# Mutating a nanobody against bacterial ferrochelatase

Target, bacterial ferrochelatase: MVPELARRRFMIVPALIDERLAGMLYYVLLLRNWRGEAKRDRQSPAADSHWGDATLDATLLALKSGIEQVCGCWLLPTYAYARLYFHGDDLARHRDRAACQVAATIHLGSSGGPAPPIWFEPDVAVIQRAGDAVVYLGDSIDHWREPFGGENFGQLFLNYVFADGERAELIHDGRRNAFPPSLSPRPAAATPGGVR

Starting nanobody, numbered sequentially rather than by an antibody scheme: QVQLVESGGGVVQPGRSLRLSCAASGFTSRIVWMGWYRQAPGKQRELVASIIIIFRILNYADSVKGRFTISRDNSKNTMYLQMNSLKPEDTAVYYCATITLYRSGFSEYWGQGTQVTVSS

Modelled complex:
């Protein structure tokens, strides 16, 4: 793990994805909203929530190597999540669950104003442009957002666990049939005794 | 064999500059992070400056922001620390470190250190 992430428990990663990819994913959320395909969660109960589809799982797989290199850690994918926030929506102060040892939150786009910052304890605000990410130790640091004053904004959340850690069984968030073997990470520890 | 070799340390007066170099050799895998640590006598080792290679993300300790600049030669596995406006508080042994991506995980490597002394 890179020392900045170990110490601060979060790291700002400008342009983790390019603006075109961010914009395409933002349109996916807008179209899912229009088509009535969004879900709900308790964390932001008026916002649209998305999980478990091939588009989001593809981003989880495709961006893993870049996130591993930012962290200096070998990772297993757990799940991808996306949210479309509307006017007045917030994200209550919380820590993520066990499946989110390393998380990335990626700003996709907004309408009617810039997205509100993401806050990390004790009082750090991070402003994101489309494609910007924060990589953070999701179950180890409080984070939140204040109520949004614009029309909507979209976020993508990518979640991972340490490949050599005690939570390796949380791979794919228990969705055994969601990923073919050819797209699955290699099994843990081919060599006892570590790197050589 | 993997080696990190620091050079460019020395004795200088306050307000002067030094440039440290870290030459990496023997690496057969991708270096993903490079950094400079320093350790003054009786103190804990502290991270001074670093580069996350894939996104070229630079980080600095607050005590050196605006005075020190980390850079990398893209054609070589060589990292530099330009140290301007040196202060007696910058007196320390400076260590180069890397994190390297291997097939089975990530490994950390360290140089032997170079002494920087800032005194009148």
């Amino acid at each position: 793990m890179v020392p900045e992430l170990a110490r601060r428990r979060f790291m700002i990663v400008p342009a983790l994805i390019d603006e075109r990819l961010a914009g395409m994913l933002y349109y996916v959320l807008l179209l899912r909203n229009w088509r009535g395909e969004a879900k709900r969660d308790r964390q932001s109960p008026a916002a649209d929530s998305h999980w478990g589809d091939a588009t989001l799982d593809a981003t989880l797989l495709a961006l893993k190597s870049g996130i591993e290199q930012v962290c200096g850690c070998w990772l297993l994918p757990t799940y991808a999540y996306a949210r479309l926030y509307f006017h007045g929506d917030d994200l209550a102060r919380h820590r993520d669950r066990a499946a989110c040892q390393v998380a990335a939150t990626i700003h996709l786009g907004s309408s009617g104003g810039p997205a509100p910052p993401i806050w990390f304890e004790p009082d750090v605000a991070v402003i994101q442009r489309a494609g910007d990410a924060v990589v953070y130790l999701g179950d180890s640091i409080d984070h939140w957002r204040e109520p949004f004053g614009g029309e909507n904004f979209g976020q993508l959340f990518l979640n991972y666990v340490f490949a050599d850690g005690e939570r390796a069984e949380l791979i794919h968030d228990g969705r055994r049939n969601a990923f073919p073997p050819s797209l699955s990470p290699r099994p843990a520890a081919a060599t006892p005794g570590g790197v050589r | 064999q993997v080696q990190l070799v620091e050079s460019g340390g020395g004795v200088v007066q306050p307000g002067r500059s030094l440039r440290l170099s870290c030459a990496a050799s023997g690496f057969t895998s991708r270096i993903v992070w490079m950094g400079w640590y320093r350790q003054a006598p009786g103190k804990q080792r502290e991270l001074v400056a670093s580069i996350i290679i894939i996104f070229r993300i630079l980080n600095y300790a607050d005590s050196v922001k605006g005075r020190f600049t980390i850079s990398r030669d893209n054609s070589k596995n060589t990292m530099y620390l330009q140290m301007n406006s040196l202060k007696p508080e910058d007196t320390a042994v400076y260590y180069c470190a890397t994190i390297t991506l291997y097939r089975s995980g990530f490994s950390e490597y360290w140089g032997q250190g170079t002494q920087v002394t800032v005194s009148s």

All structures and binding changes here are computed predictions, unconfirmed by measurement.

## I54R and Y102T

If I54R in CDR2 and Y102T in CDR3 are introduced into the binder, binding is predicted to improve. Arginine rests against target Q69 as isoleucine did, and threonine, like tyrosine, only grazes target W74. Binder R30 loses its hydrogen bond to Q69. These contacts do not explain the gain, and neither mutation can be credited alone. This candidate becomes the incumbent, the design on which further mutations are made.

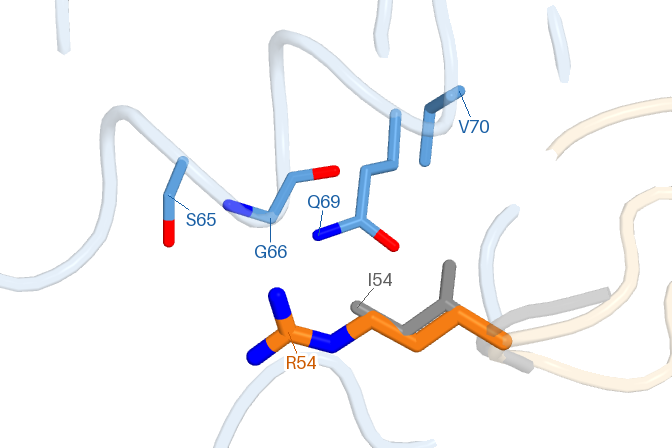
I54R, with the old side chain gray, the new one orange, and target S65, G66, Q69 and V70 blue. In every panel, a dashed line is a polar contact in that particular model; a bond that most other predictions lack is treated as absent in the text.

## L101T and G105D

As far as predicted binding goes, the CDR3 pair L101T and G105D is detrimental. L101 lies against target W74 and G105 brushes it, whereas neither replacement keeps a lasting contact. Losing leucine's nonpolar cover on the indole ring is a plausible cause, although replacing a flexible glycine may also matter. The incumbent stands.

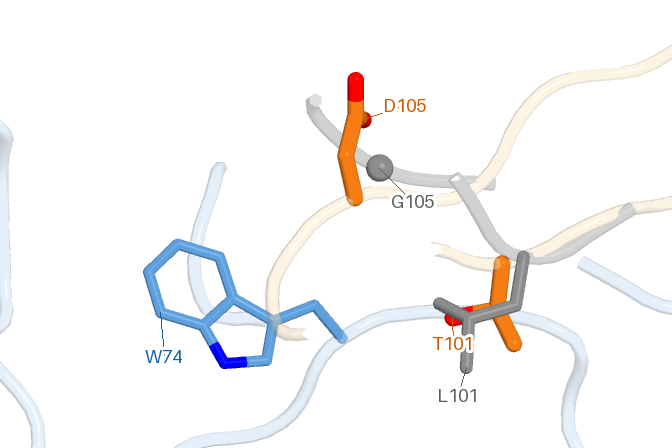
L101T and G105D beside target W74.

## F106R

One would expect the F106R variant to bind more tightly than the incumbent. In CDR3, phenylalanine spreads across target E68, G72, C73 and W74. Arginine leans on C73 and hydrogen-bonds to the G72 backbone. Meanwhile, binder L101 gains contact with E68 and C73, and the backbone of binder T102 bonds to W74. A polar residue here seems to let the loop settle more favorably. F106R is carried forward.

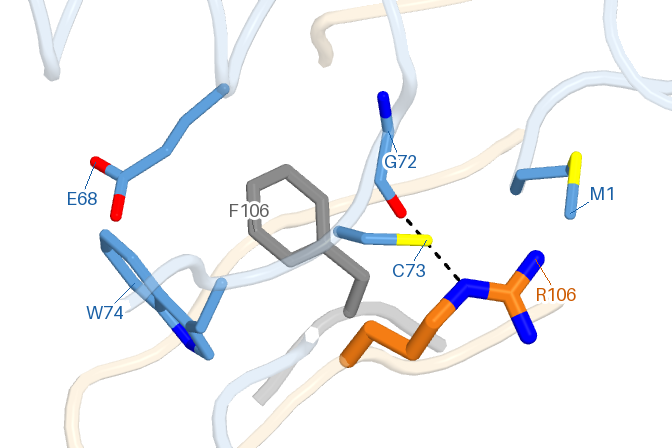
F106R with target M1, E68, G72, C73 and W74.

## I99P

All told, the I99P variant is predicted to bind far more weakly. I99, near the start of CDR3, touches target V2; with proline, the complex cannot be modelled reliably. Proline restricts the backbone and lacks an amide hydrogen, so it may distort the whole loop. The mutation is dropped.

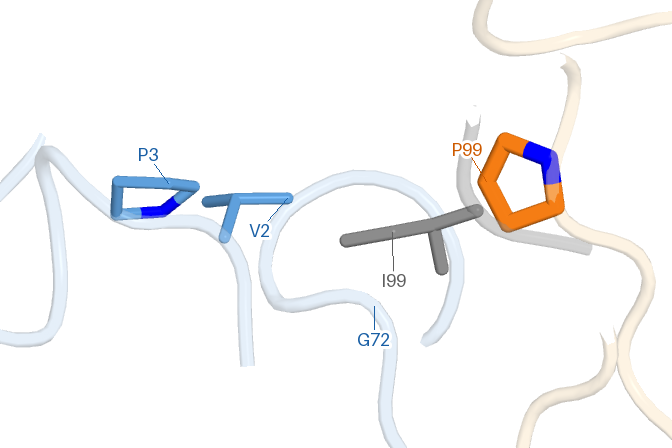
I99P with target V2, P3 and G72.

## L101I

In mutant L101I, computed binding is roughly preserved. Isoleucine covers the same target patch as leucine (E68, G72, C73 and W74) and also reaches Q69. However, the backbones of binder T102 and G105 lose their hydrogen bonds to W74, and binder R106 loses its bond to G72. Similar nonpolar bulk appears sufficient to hold this patch. The incumbent keeps leucine.

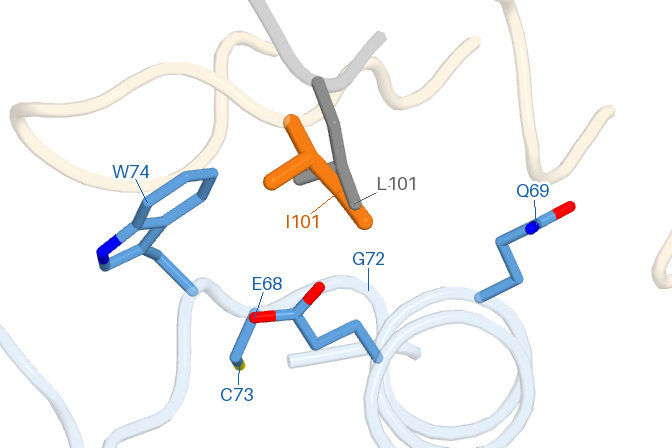
L101I with target E68, Q69, G72, C73 and W74.

## W33N

If W33N is introduced into CDR1, binding is expected to weaken sharply. Tryptophan lies over target V2 and P3 while hydrogen-bonding to E4. Asparagine retains only the V2 contact, and E4 also loses its contact with binder L47 and its bond to binder S50. The indole, both a broad surface and a hydrogen-bond donor, probably organizes this corner of the interface. W33 stays.

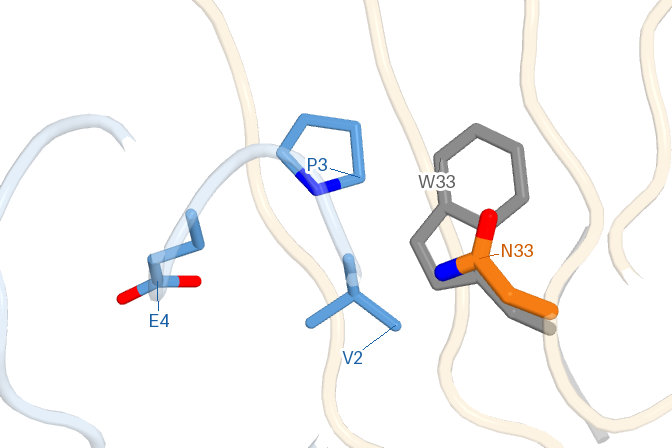
W33N with target V2, P3 and E4.

## R103K

For modelled binding, R103K is essentially neutral. Neither side chain at this CDR3 position engages the target consistently, and both are positively charged, so the exchange probably disturbs little. The incumbent is unchanged.

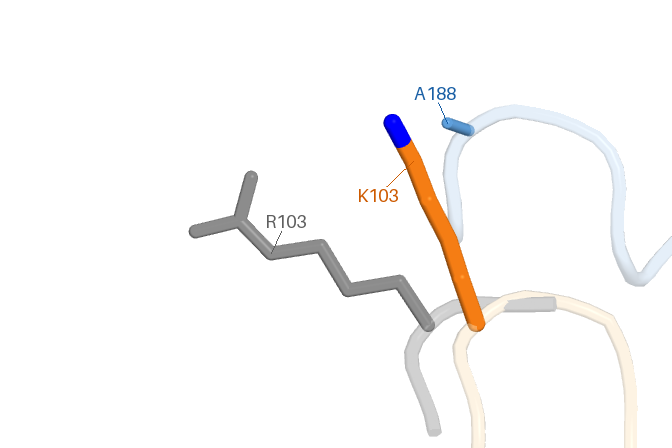
R103K with target A188.

## I57M and N59K

One would expect the candidate with I57M and N59K, both in CDR2, to bind more weakly than the incumbent. Methionine preserves isoleucine's contact with target V13. Lysine, like asparagine, sits against target E4, and it adds a salt bridge. Yet E4 loses its hydrogen bonds to binder W33 and S50 and its contact with framework residue L47. The new charge pair may displace a better arrangement, though methionine's share is unknown. Neither mutation is kept.

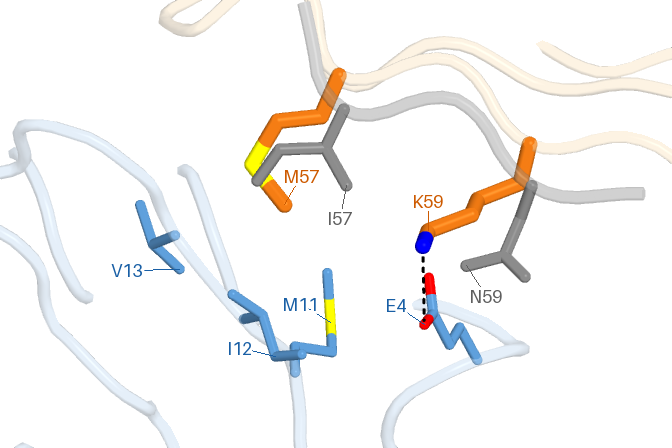
I57M and N59K with target E4, M11, I12 and V13.

## R54N and Y109I

Overall, the variant with R54N and Y109I is computed to bind more weakly. Asparagine still meets target Q69, and CDR3 position 109 has no stable target contact before or after. The contacts leave the loss unexplained, and the incumbent remains.

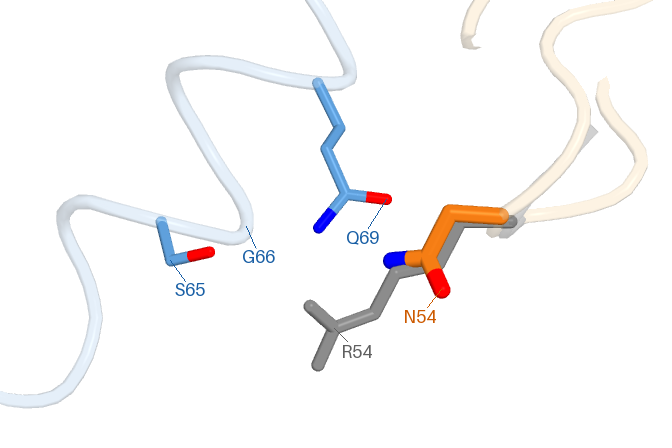
R54N with target S65, G66 and Q69.

## W33M and R106W

With W33M and R106W together, predicted binding is greatly diminished. In the incumbent, W33 hydrogen-bonds to target E4 and R106 to the backbone of target G72. The candidate yields no trustworthy bound structure for comparison. Methionine cannot donate tryptophan's hydrogen bond, and W33N suggests that this position is sensitive, but added bulk at 106 could also contribute. Both are discarded.

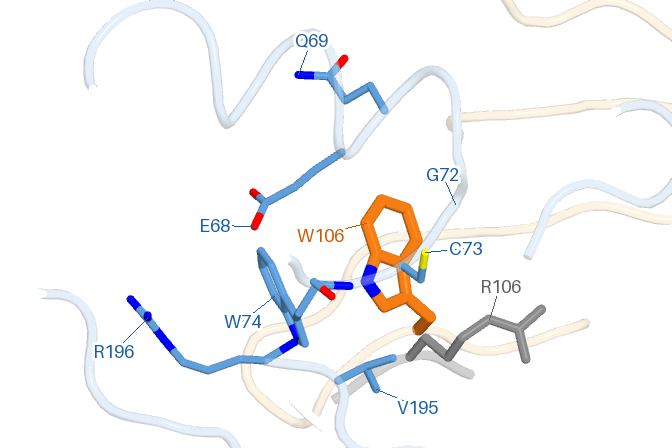
R106W with target E68, Q69, G72, C73, W74, V195 and R196.

## F55P

If F55P is introduced into CDR2, modelled binding weakens severely. The phenyl ring nestles among target V13, L16, G66 and V70, a largely hydrophobic surface. With proline, the binder's placement becomes uncertain. The missing ring, a strained loop, or both could be responsible. F55 is retained.

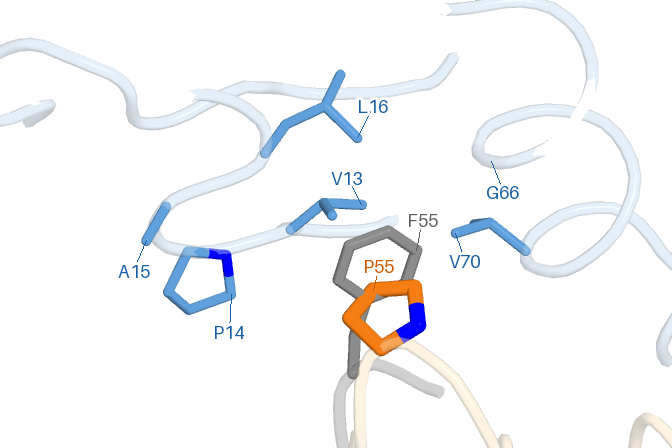
F55P with target V13, P14, A15, L16, G66 and V70.

## S50M and I57V

As far as predicted binding goes, the CDR2 pair S50M and I57V is harmful. Valine maintains the contact with target V13. Methionine presses against target E4 where serine offered a hydrogen bond, and binder W33 loses its bond to E4 too. The carboxylate likely prefers a small hydroxyl to a bulky nonpolar neighbor, although S50M is not tested alone. The incumbent holds.

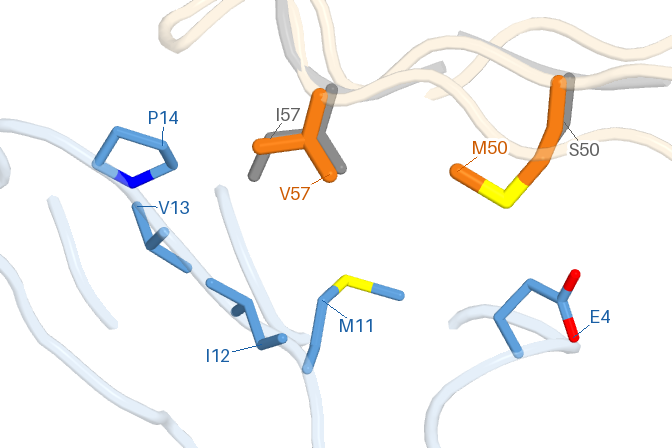
S50M and I57V with target E4, M11, I12, V13 and P14.

## R103A and R106S

One would expect the candidate with R103A and R106S to bind more tightly than the incumbent. Alanine lightly brushes target A188 and A189, where arginine had no regular partner. Serine keeps the hydrogen bond to the backbone of target G72 but gives up contact with C73. Binder I99 also leaves target V2, and binder G105 loses its backbone bond to W74.

The contacts alone do not account for the gain. Shedding long, charged side chains might ease crowding or repulsion in CDR3. Both mutations enter the incumbent.

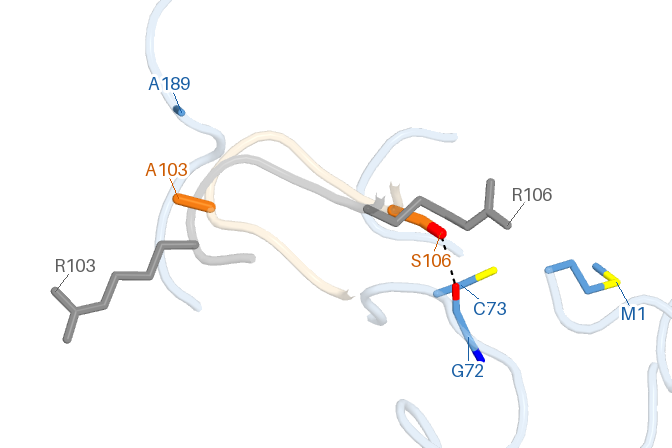
R103A and R106S with target M1, G72, C73 and A189.

## R54T

All told, the R54T variant is predicted to bind more weakly. Threonine stays against target Q69 and even adds a hydrogen bond to it, so the contacts offer no clear cause. Arginine's length or charge may be what helps, which would also fit the paired candidates involving isoleucine and asparagine here. R54 stays.

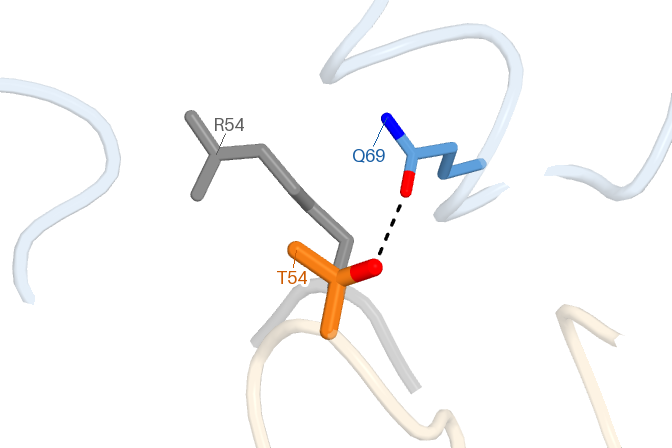
R54T beside target Q69.

## L101S and T102S

In the mutant carrying L101S and T102S, computed binding is strongly diminished. S101 merely skims target G72, C73 and W74, which leucine covers along with E68. At 102, the backbone hydrogen bond to W74 gives way to a glancing contact. As with the candidate containing L101T, a small polar residue seems unable to fill leucine's place, though each carries a second mutation. Neither change is adopted.

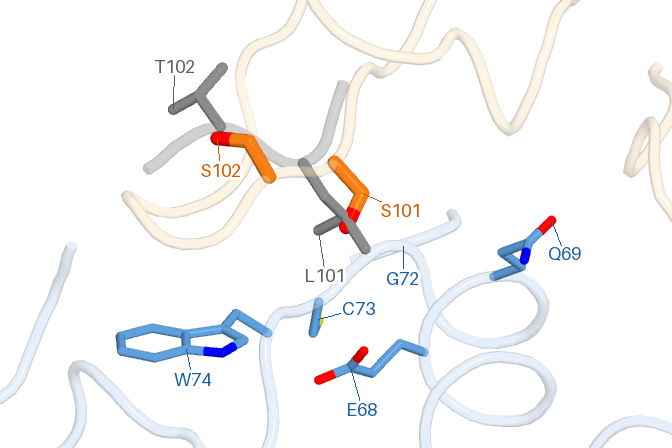
L101S and T102S with target E68, Q69, G72, C73 and W74.

## F55V and L101Y

If F55V and L101Y are introduced, binding is expected to weaken greatly. These mutations alter both the CDR2 contact around target V13 and L16 and the CDR3 contact around target W74, and no dependable model of the complex emerges. Valine may be too small for the first site, or tyrosine too large for the second. Both are set aside.

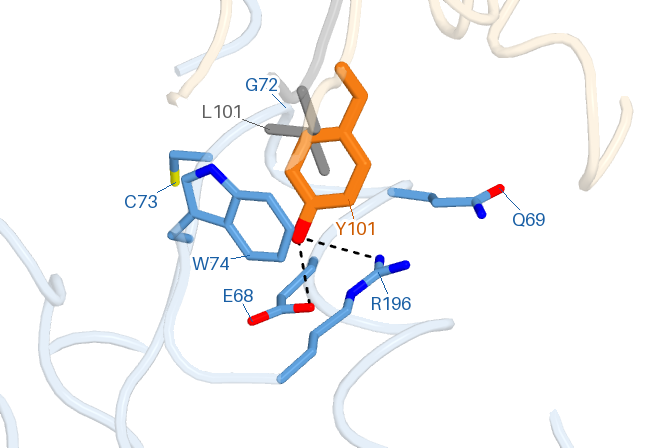
L101Y with target E68, Q69, G72, C73, W74 and R196.

## The resulting design

The best design overall carries I54R, Y102T, R103A and F106S relative to the start, and is predicted to bind far better, with a confidently modelled interface.

Final sequence: QVQLVESGGGVVQPGRSLRLSCAASGFTSRIVWMGWYRQAPGKQRELVASIIIRFRILNYADSVKGRFTISRDNSKNTMYLQMNSLKPEDTAVYYCATITLTASGSSEYWGQGTQVTVSS

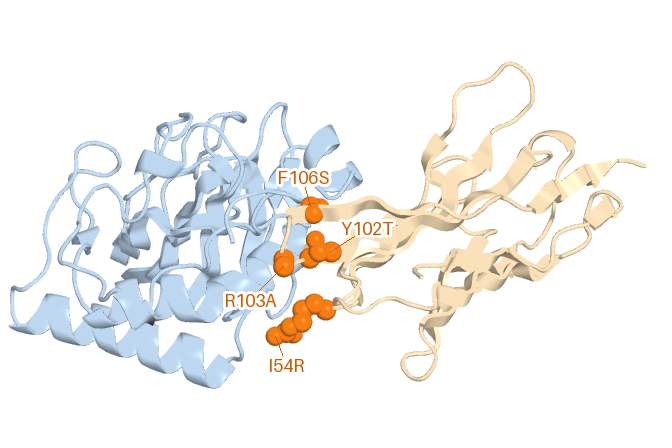
The final complex, with the target pale blue, the binder pale orange, and side chains that differ from the start as orange spheres.

## What this target wants from a binder

The predictions favor three nonpolar anchors. Binder W33 covers target V2 and P3 while bonding to E4, supported by a small hydroxyl at binder position 50. Binder F55 supplies an aromatic ring for target V13, L16 and V70. Position 101 suits leucine or isoleucine against target G72, C73 and W74.

Around these anchors, the predictions favor arginine at 54 beside target Q69 and a polar donor at 106 facing the G72 backbone, with serine there and alanine at 103 the best combination tried.

They disfavor proline at 55 or 99, smaller replacements for the anchors, and changes that disrupt the hydrogen bonds to target E4. An added salt bridge or hydrogen bond does not by itself ensure better predicted binding, so each mutation should be judged along with its effects on its neighbors.